# Tuning a minibinder for a Moraxella TNase-like protein

The target is a TNase-like domain-containing protein from Moraxella.

Target sequence: MQSNPSDDTNAITCRIVGISDGDTATCLDKQNQQLKIRFAQIDAPEKGQDFGQAAKKQLSELIFDKQVALAVHDKDRYGRTVAEVFVDGKNVNKLMVATGYAWAYRAYMTDSDYLLLETQAKSQGIGLWSAPNPIYPEDYRKAKKTN

Starting binder: QKEVYKELKELAKDAKKLFKKLKKSTKDKEERKKLDRQEKNILESIKDLIEFAKKFPSNLSIIYDAIAFLREQLIKLAQ

Predicted structure:
Amino acid sequence: MQSNPSDDTNAITCRIVGISDGDTATCLDKQNQQLKIRFAQIDAPEKGQDFGQAAKKQLSELIFDKQVALAVHDKDRYGRTVAEVFVDGKNVNKLMVATGYAWAYRAYMTDSDYLLLETQAKSQGIGLWSAPNPIYPEDYRKAKKTN
Amino acid sequence: QKEVYKELKELAKDAKKLFKKLKKSTKDKEERKKLDRQEKNILESIKDLIEFAKKFPSNLSIIYDAIAFLREQLIKLAQ
């Protein structure tokens, strides 16, 4: 009668051991294998971009040295695990947008909650949205490549 | 669907009217810059909501939640 819950889950648990920037981290699984995580559906400021260090610090405060659960979406061309990351049942990807340290990534966004959270953060002028003309990270990357 | 676009356009119109009034009564240069930034953020959000409604017409409940939130923000600014 009861369905086997192990067949319904793609969850991975691991401990965060490194933060690269506001949407990229490294964790260790139970076999001490490193997983490089790209936070799904968000785009945080780049390391050299305005708010880049602030976004990295925000993510670190939320997850560094904590056990997390990953809801895996995909694996990208760099071998990174593209996932939504949960600590204590809270979606960290959504927290980064809600606190104004990441954009909803329009190109890859499938969950409309990200747009609502960005709208709320943006209209309240918090984090990124307190600055006069924040630069979208994709545009920052394009400008850096051109010159 | 048609109702959502009408509400979003009305919201943009109301926001423009409010910010015109607020900027007219604000003489401090830095405070006017903050108002410009707030207006830009709100109008860009409305534009994004219109684009989302076009792309995902079956998922409008989130748009109404966003409209309600933005209306509350305008009410606070008007006080």

Every structure and binding effect described here is computed, and none is measured.

## The paired binder helices

Would a mutant with Lys40Thr and Phe52Leu, both in binder helix 2, be predicted to bind more weakly or more strongly than the starting design, our running best?

Far more weakly, the prediction says. Thr40 loses the hydrogen bond Lys40 makes to target Asn133. Leu52 still touches target Ser112 and Leu115 but, unlike the phenylalanine, misses Met109. Binder Glu44 also cedes its salt bridge with target Lys122 to Asp48. Either shorter side chain could be responsible, and neither edit is kept.

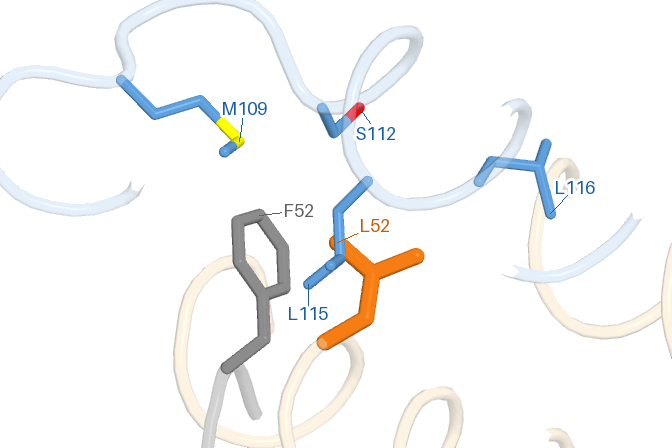
Phe52Leu near target Met109, Ser112 and Leu115, with the old side chain gray, the new one orange and target residues blue. These views use one predicted model apiece and draw its polar contacts as dashes; a bond that most other predictions lack is treated as absent in the text.

If the budget covers only mutants that improve predicted binding, does Phe69Ile in helix 3 qualify?

It doesn't; predicted binding is flat. Phe69 lies against target Gln120 and Gln124, whereas isoleucine rests on Leu116 and Gln120. Elsewhere, binder Gln73 picks up target Ser123 and binder Leu49 loses target Leu115. The gains and losses seem to cancel, and Phe69 stays.

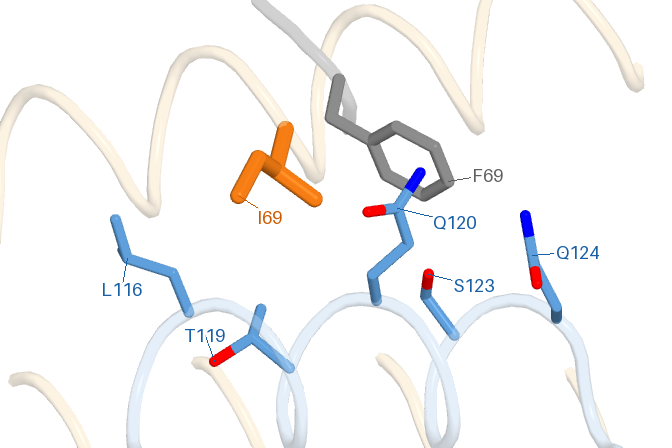
Phe69Ile with target Leu116, Gln120 and Gln124.

Were the binder to carry Ile62Asn and Ala66Asn in helix 3, how would it fare against the running best?

Likely far worse. Ile62 sits against target Ser112 and Leu116, but Asn62 only grazes Asp111 and Ser112. Asn66 meets Leu116 more closely than alanine does and hydrogen-bonds to its backbone. Polar amides probably cover a leucine poorly, though the blame cannot be divided between them. Both edits are dropped.

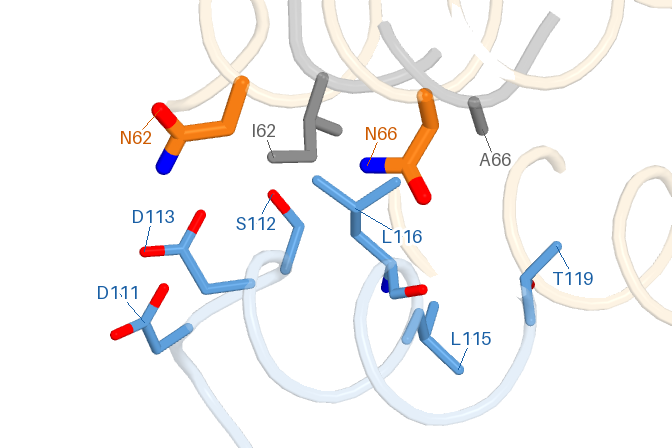
Ile62Asn and Ala66Asn with target Asp111, Ser112, Leu116 and Thr119.

Is Phe52Trp expected to let the binder engage the target more strongly?

No, about as strongly, according to the computation. Tryptophan covers target Met109, Ser112 and Leu115, just as phenylalanine does. This patch apparently has room for a larger aromatic side chain but offers it nothing extra, so the running best is unchanged.

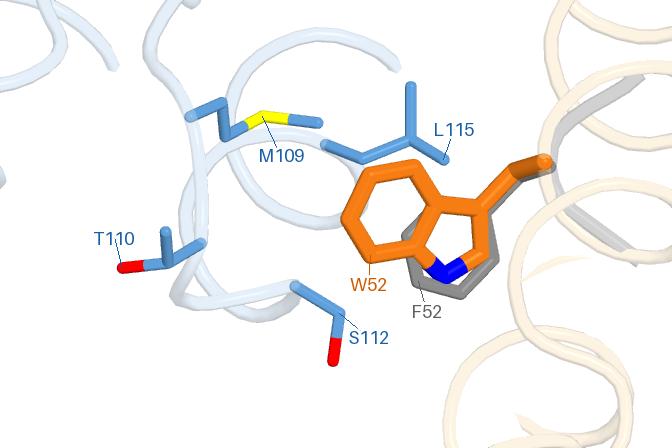
Phe52Trp with target Met109, Ser112 and Leu115.

Would Lys40Tyr with Asn41Asp, in helix 2, weaken or strengthen modelled binding?

They are expected to weaken it greatly. In the running best, Lys40 hydrogen-bonds to target Asn133, and Asn41 to the backbone of target Lys122 and Trp129. The mutant has no reliable placement, so its contacts are unknown. Aspartate lacks asparagine's hydrogen-bond donor, a plausible cause, but the tyrosine may matter too. Neither is kept.

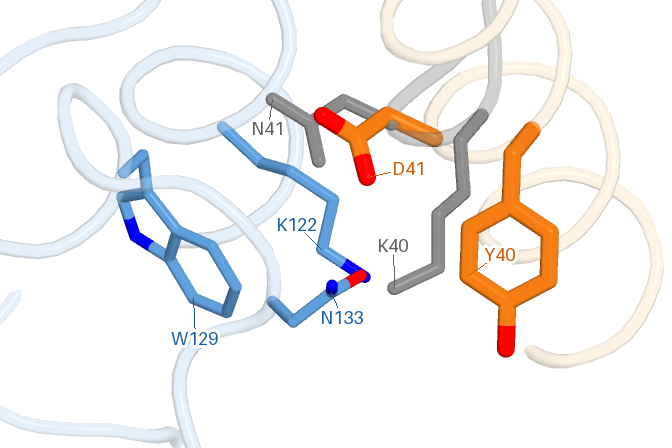
Lys40Tyr and Asn41Asp with target Lys122, Trp129 and Asn133.

## Helix 3 and the target's Leu116

Is Ala66Leu worth a place in a budget reserved for binders predicted to be stronger?

No; computed binding falls sharply. Ala66 only brushes target Leu116 and Thr119, which might suggest a gap to fill, yet the leucine mutant yields no trustworthy complex. The helices may lie too close here for anything much larger than a methyl group. Alanine stays.

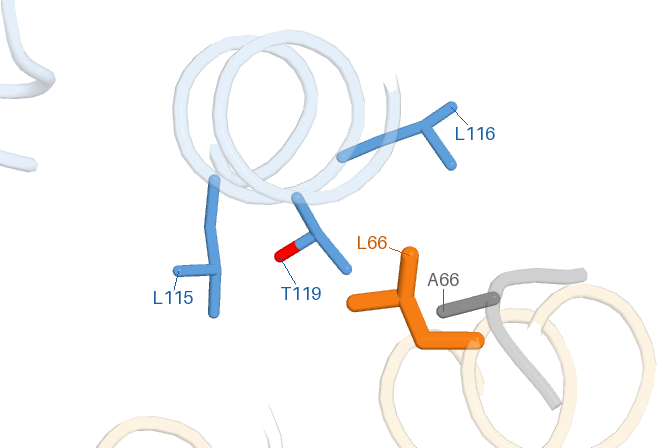
Ala66Leu with target Leu115, Leu116 and Thr119.

How would a binder carrying Phe69Leu compare with the running best?

Probably far worse. Leucine trades the ring's contacts with target Gln120 and Gln124 for Leu116, and the binder shifts. Binder Arg37 loses target Pro132, and the salt bridge from binder Glu44 to target Lys122 breaks. Since isoleucine is tolerated, shape seems to matter beyond hydrophobicity. The edit is discarded.

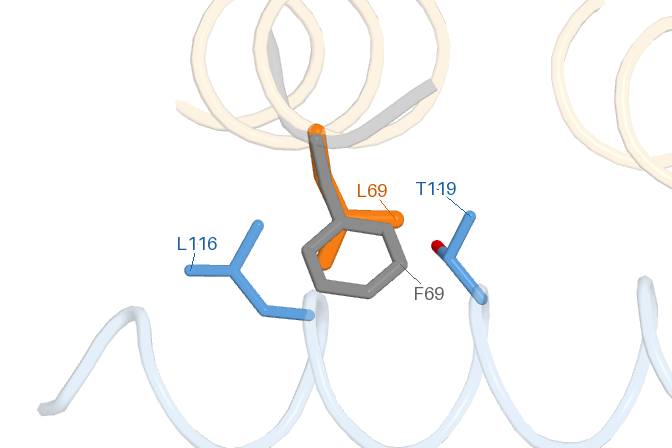
Phe69Leu with target Leu116 and Thr119, the old binder laid onto the new pose.

Will Phe69Asn give the binder a firmer hold in the model?

No, a much weaker one is predicted. An amide could in principle hydrogen-bond with target Gln120 or Gln124, but this mutant cannot be placed with confidence. Losing the broad nonpolar surface of the ring is a likely reason, and Phe69 remains.

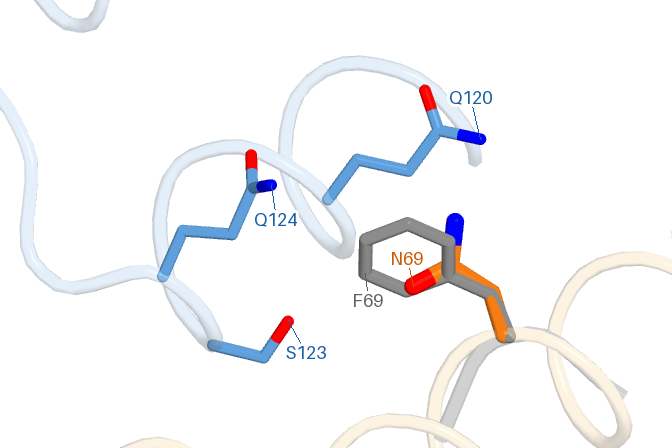
Phe69Asn with target Gln120, Ser123 and Gln124, the mutant laid onto the earlier design's pose.

Would Lys47Glu in helix 2, together with Ile62Val, make predicted binding weaker or stronger?

Stronger, most likely. Position 47 has no lasting contact with the target as either lysine or glutamate. Val62 keeps the isoleucine's partners, target Ser112 and Leu116, with a slightly smaller branched side chain. The contacts do not explain the gain, and neither edit can claim it alone. Both enter the running best.

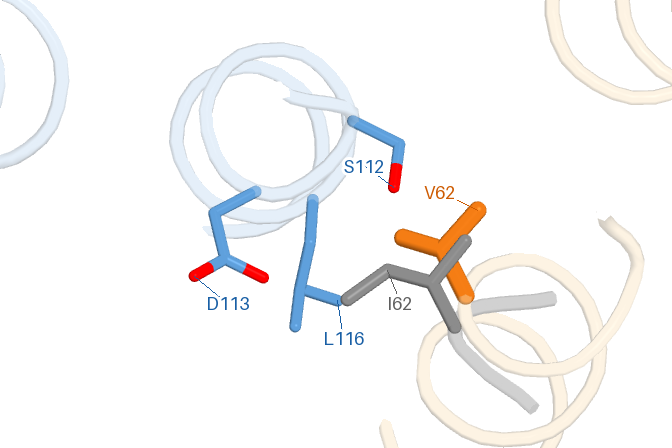
Ile62Val with target Ser112, Asp113 and Leu116.

## Along the target helix from Ser112 to Gln124

With funds only for binders expected to do better, does Gln38Arg in helix 2 make the cut?

It does; predicted binding goes up. Gln38 makes no steady contact, while arginine hydrogen-bonds to the backbone of target Ser123 and lies against Gln124. Backbone carbonyls near the end of a helix often lack partners, which probably suits a long, positively charged donor. Arg38 is carried forward.

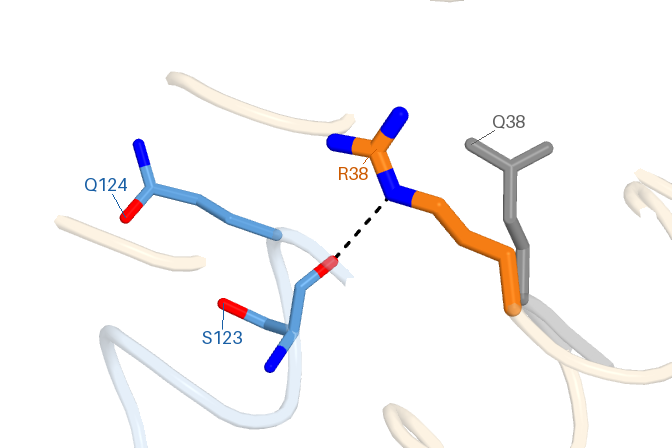
Gln38Arg with target Ser123 and Gln124.

Were Ala66Thr and Phe69Ile added together, how would the binder fare?

Likely far worse than the running best. No dependable complex emerges to show what replaces Ala66's light touch on target Leu116 and Thr119, or Phe69's contacts with Gln120 and Gln124. Phe69Ile alone is neutral in the starting design, so suspicion falls on crowding by threonine, although the combination or the changed background could matter. Both are dropped.

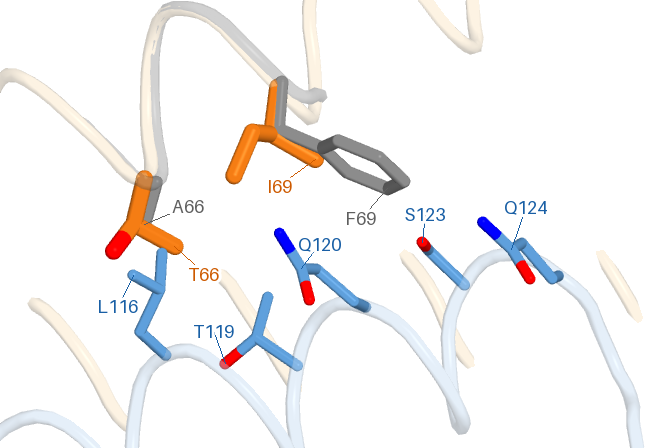
Ala66Thr and Phe69Ile with target Leu116, Thr119, Gln120 and Gln124.

Is Phe69Gln predicted to help the binder engage more strongly?

No, far less strongly in the model. Glutamine leaves target Gln124 and only skims Leu116 and Gln120. New hydrogen bonds, from binder Lys40 to the backbone of target Pro132 and from binder Gln73 to target Ser123, apparently cannot make up for the lost packing. The running best stands.

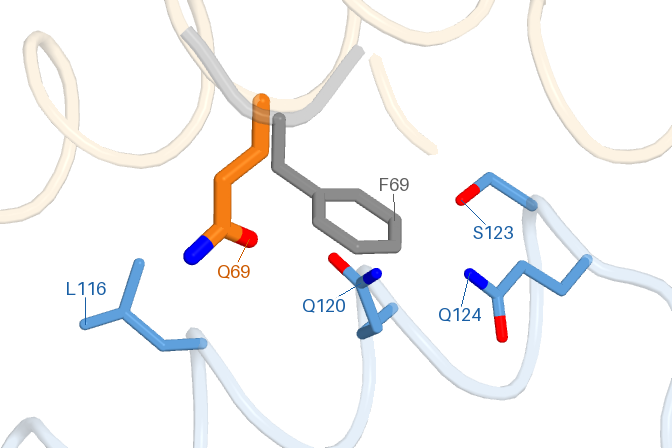
Phe69Gln with target Leu116, Gln120 and Gln124.

Would the Val62Ala mutant be expected to bind more weakly than the running best, or more strongly?

More weakly, by prediction. Alanine still touches target Ser112 but no longer reaches Leu116. Isoleucine and valine both reach that leucine, suggesting that position 62 needs enough nonpolar bulk to cover it. Valine is retained.

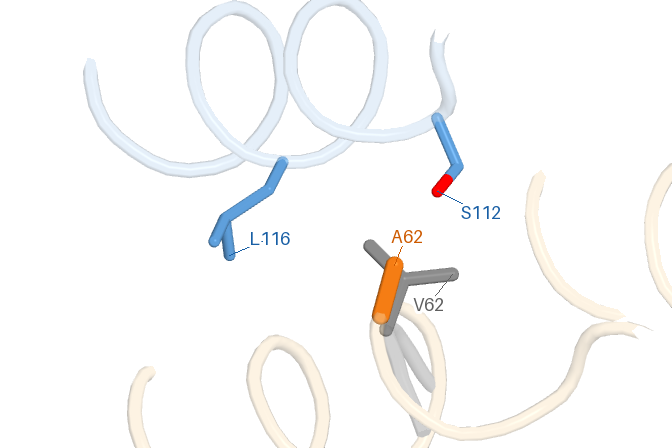
Val62Ala with target Ser112 and Leu116.

Does Phe69Ala qualify for a budget limited to improvements?

It doesn't; expected binding drops steeply. A methyl group makes only glancing contact with target Leu116 and Gln120 and misses Gln124. Binder Val62 also loses Leu116, so the ring may help seat the rest of helix 3. Phe69 stays.

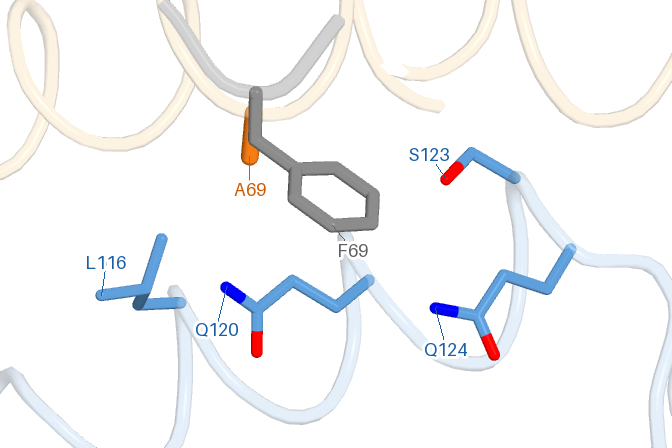
Phe69Ala with target Leu116, Gln120 and Gln124.

## The Leu115 patch and the interface rim

If the binder carried Leu49Met in helix 2, how would it compare with the running best?

Likely far worse. Leu49 nestles against target Leu115, which methionine hardly reaches. Both side chains are hydrophobic, but the flexible, unbranched methionine probably fits less snugly than leucine. The edit is not kept.

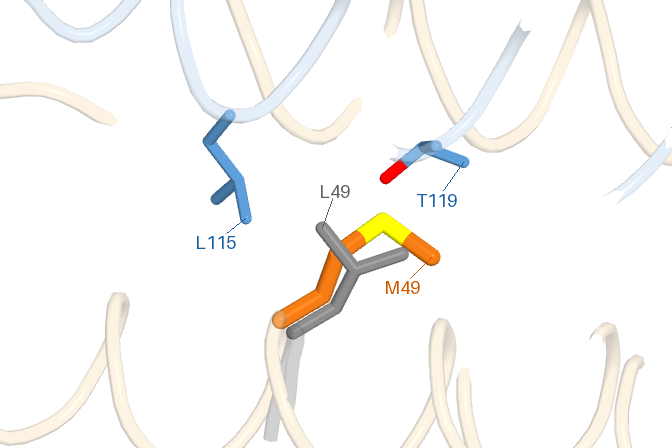
Leu49Met with target Leu115 and Thr119.

Will Phe52Tyr let the modelled binder grip the target more strongly?

Yes, by prediction. Tyrosine keeps the ring on target Met109 and Leu115 and gives up Ser112. Its hydroxyl makes no identified hydrogen bond to the target, so the contacts leave the improvement unexplained. Tyr52 joins the running best.

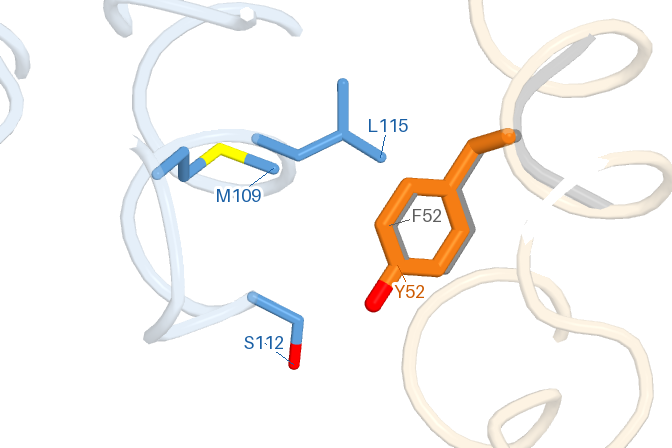
Phe52Tyr with target Met109, Ser112 and Leu115.

Would Arg37His, in helix 2, leave computed binding weaker or stronger?

Probably neither; the two are roughly equal. Arginine hydrogen-bonds to the backbone of target Ser130 and rests on Ala131 and Pro132. Histidine bonds instead to the backbone of Trp129 and Ala131, while touching Ser130, Ala131 and Pro132. Either arrangement seems to satisfy this stretch, and Arg37 stays.

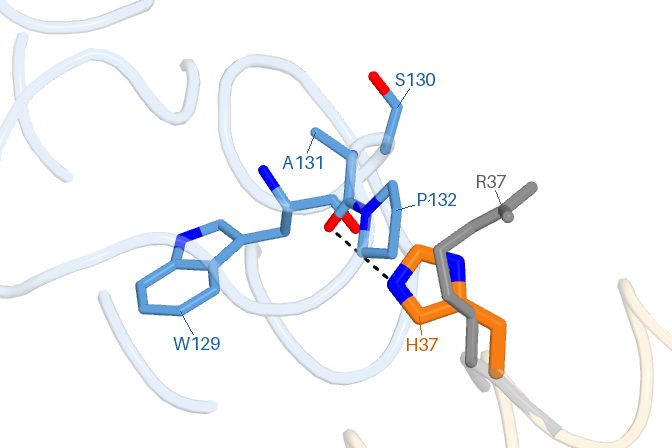
Arg37His with target Trp129, Ser130, Ala131 and Pro132.

If only gains in predicted binding can be funded, does Gln73Glu in helix 3 qualify?

It doesn't; computed binding is level. Gln73 lightly touches target Ser123 and Gln124. Glutamate settles against Gln124 but forms no salt bridge with the target, which may be why its charge brings no benefit. Gln73 remains.

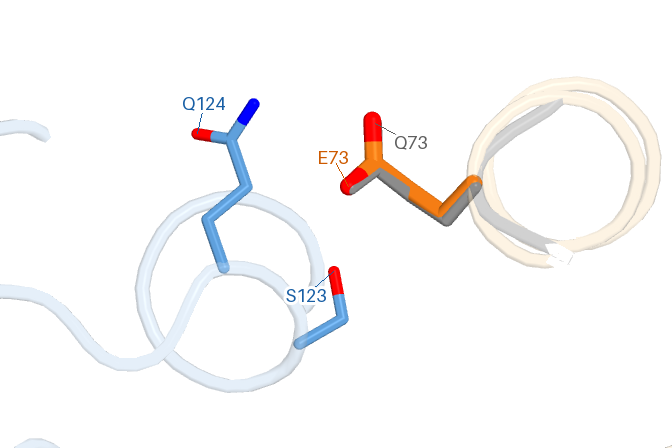
Gln73Glu with target Ser123 and Gln124.

## What this target wants from a binder

The best design overall carries Gln38Arg, Lys47Glu, Phe52Tyr and Ile62Val. It has a confidently modelled interface and is predicted to bind far better than the starting design.

Final binder: QKEVYKELKELAKDAKKLFKKLKKSTKDKEERKKLDRREKNILESIEDLIEYAKKFPSNLSVIYDAIAFLREQLIKLAQ

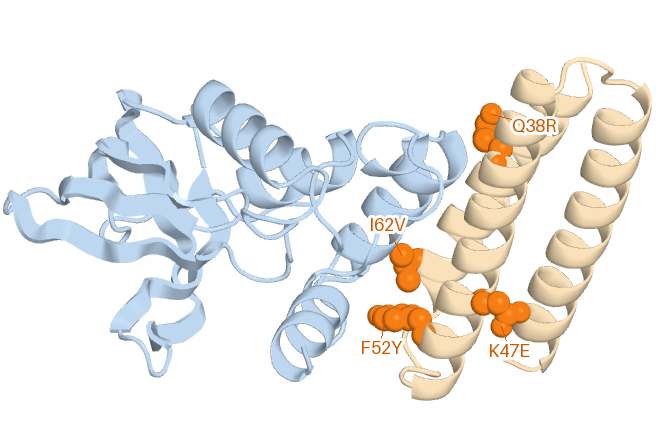
The whole final complex, with the target pale blue, the binder pale orange and side chains that differ from the start as orange spheres.

The predictions favor well-fitted nonpolar side chains over target Met109, Leu115 and Leu116. That means an aromatic at binder position 52, preferably tyrosine, leucine at 49, and valine or isoleucine at 62. Beside them, they favor a small alanine at 66 and phenylalanine at 69, against target Gln120 and Gln124. Isoleucine is the only tolerated replacement tried at 69.

Around the end of the target helix and the stretch beyond it, they favor hydrogen-bond donors that reach the backbone: arginine at binder position 38, and arginine or histidine at 37. Binder Lys40 and Asn41 look worth preserving, though each is changed only alongside another edit. The salt bridges from binder Glu44 to target Lys122 and from binder Asp48 to target Arg106 are present in the final model, but neither is tested directly.

The predictions advise against enlarging position 66, shrinking 62 to alanine, putting methionine at 49, or replacing Phe69 with leucine, alanine or a polar amide.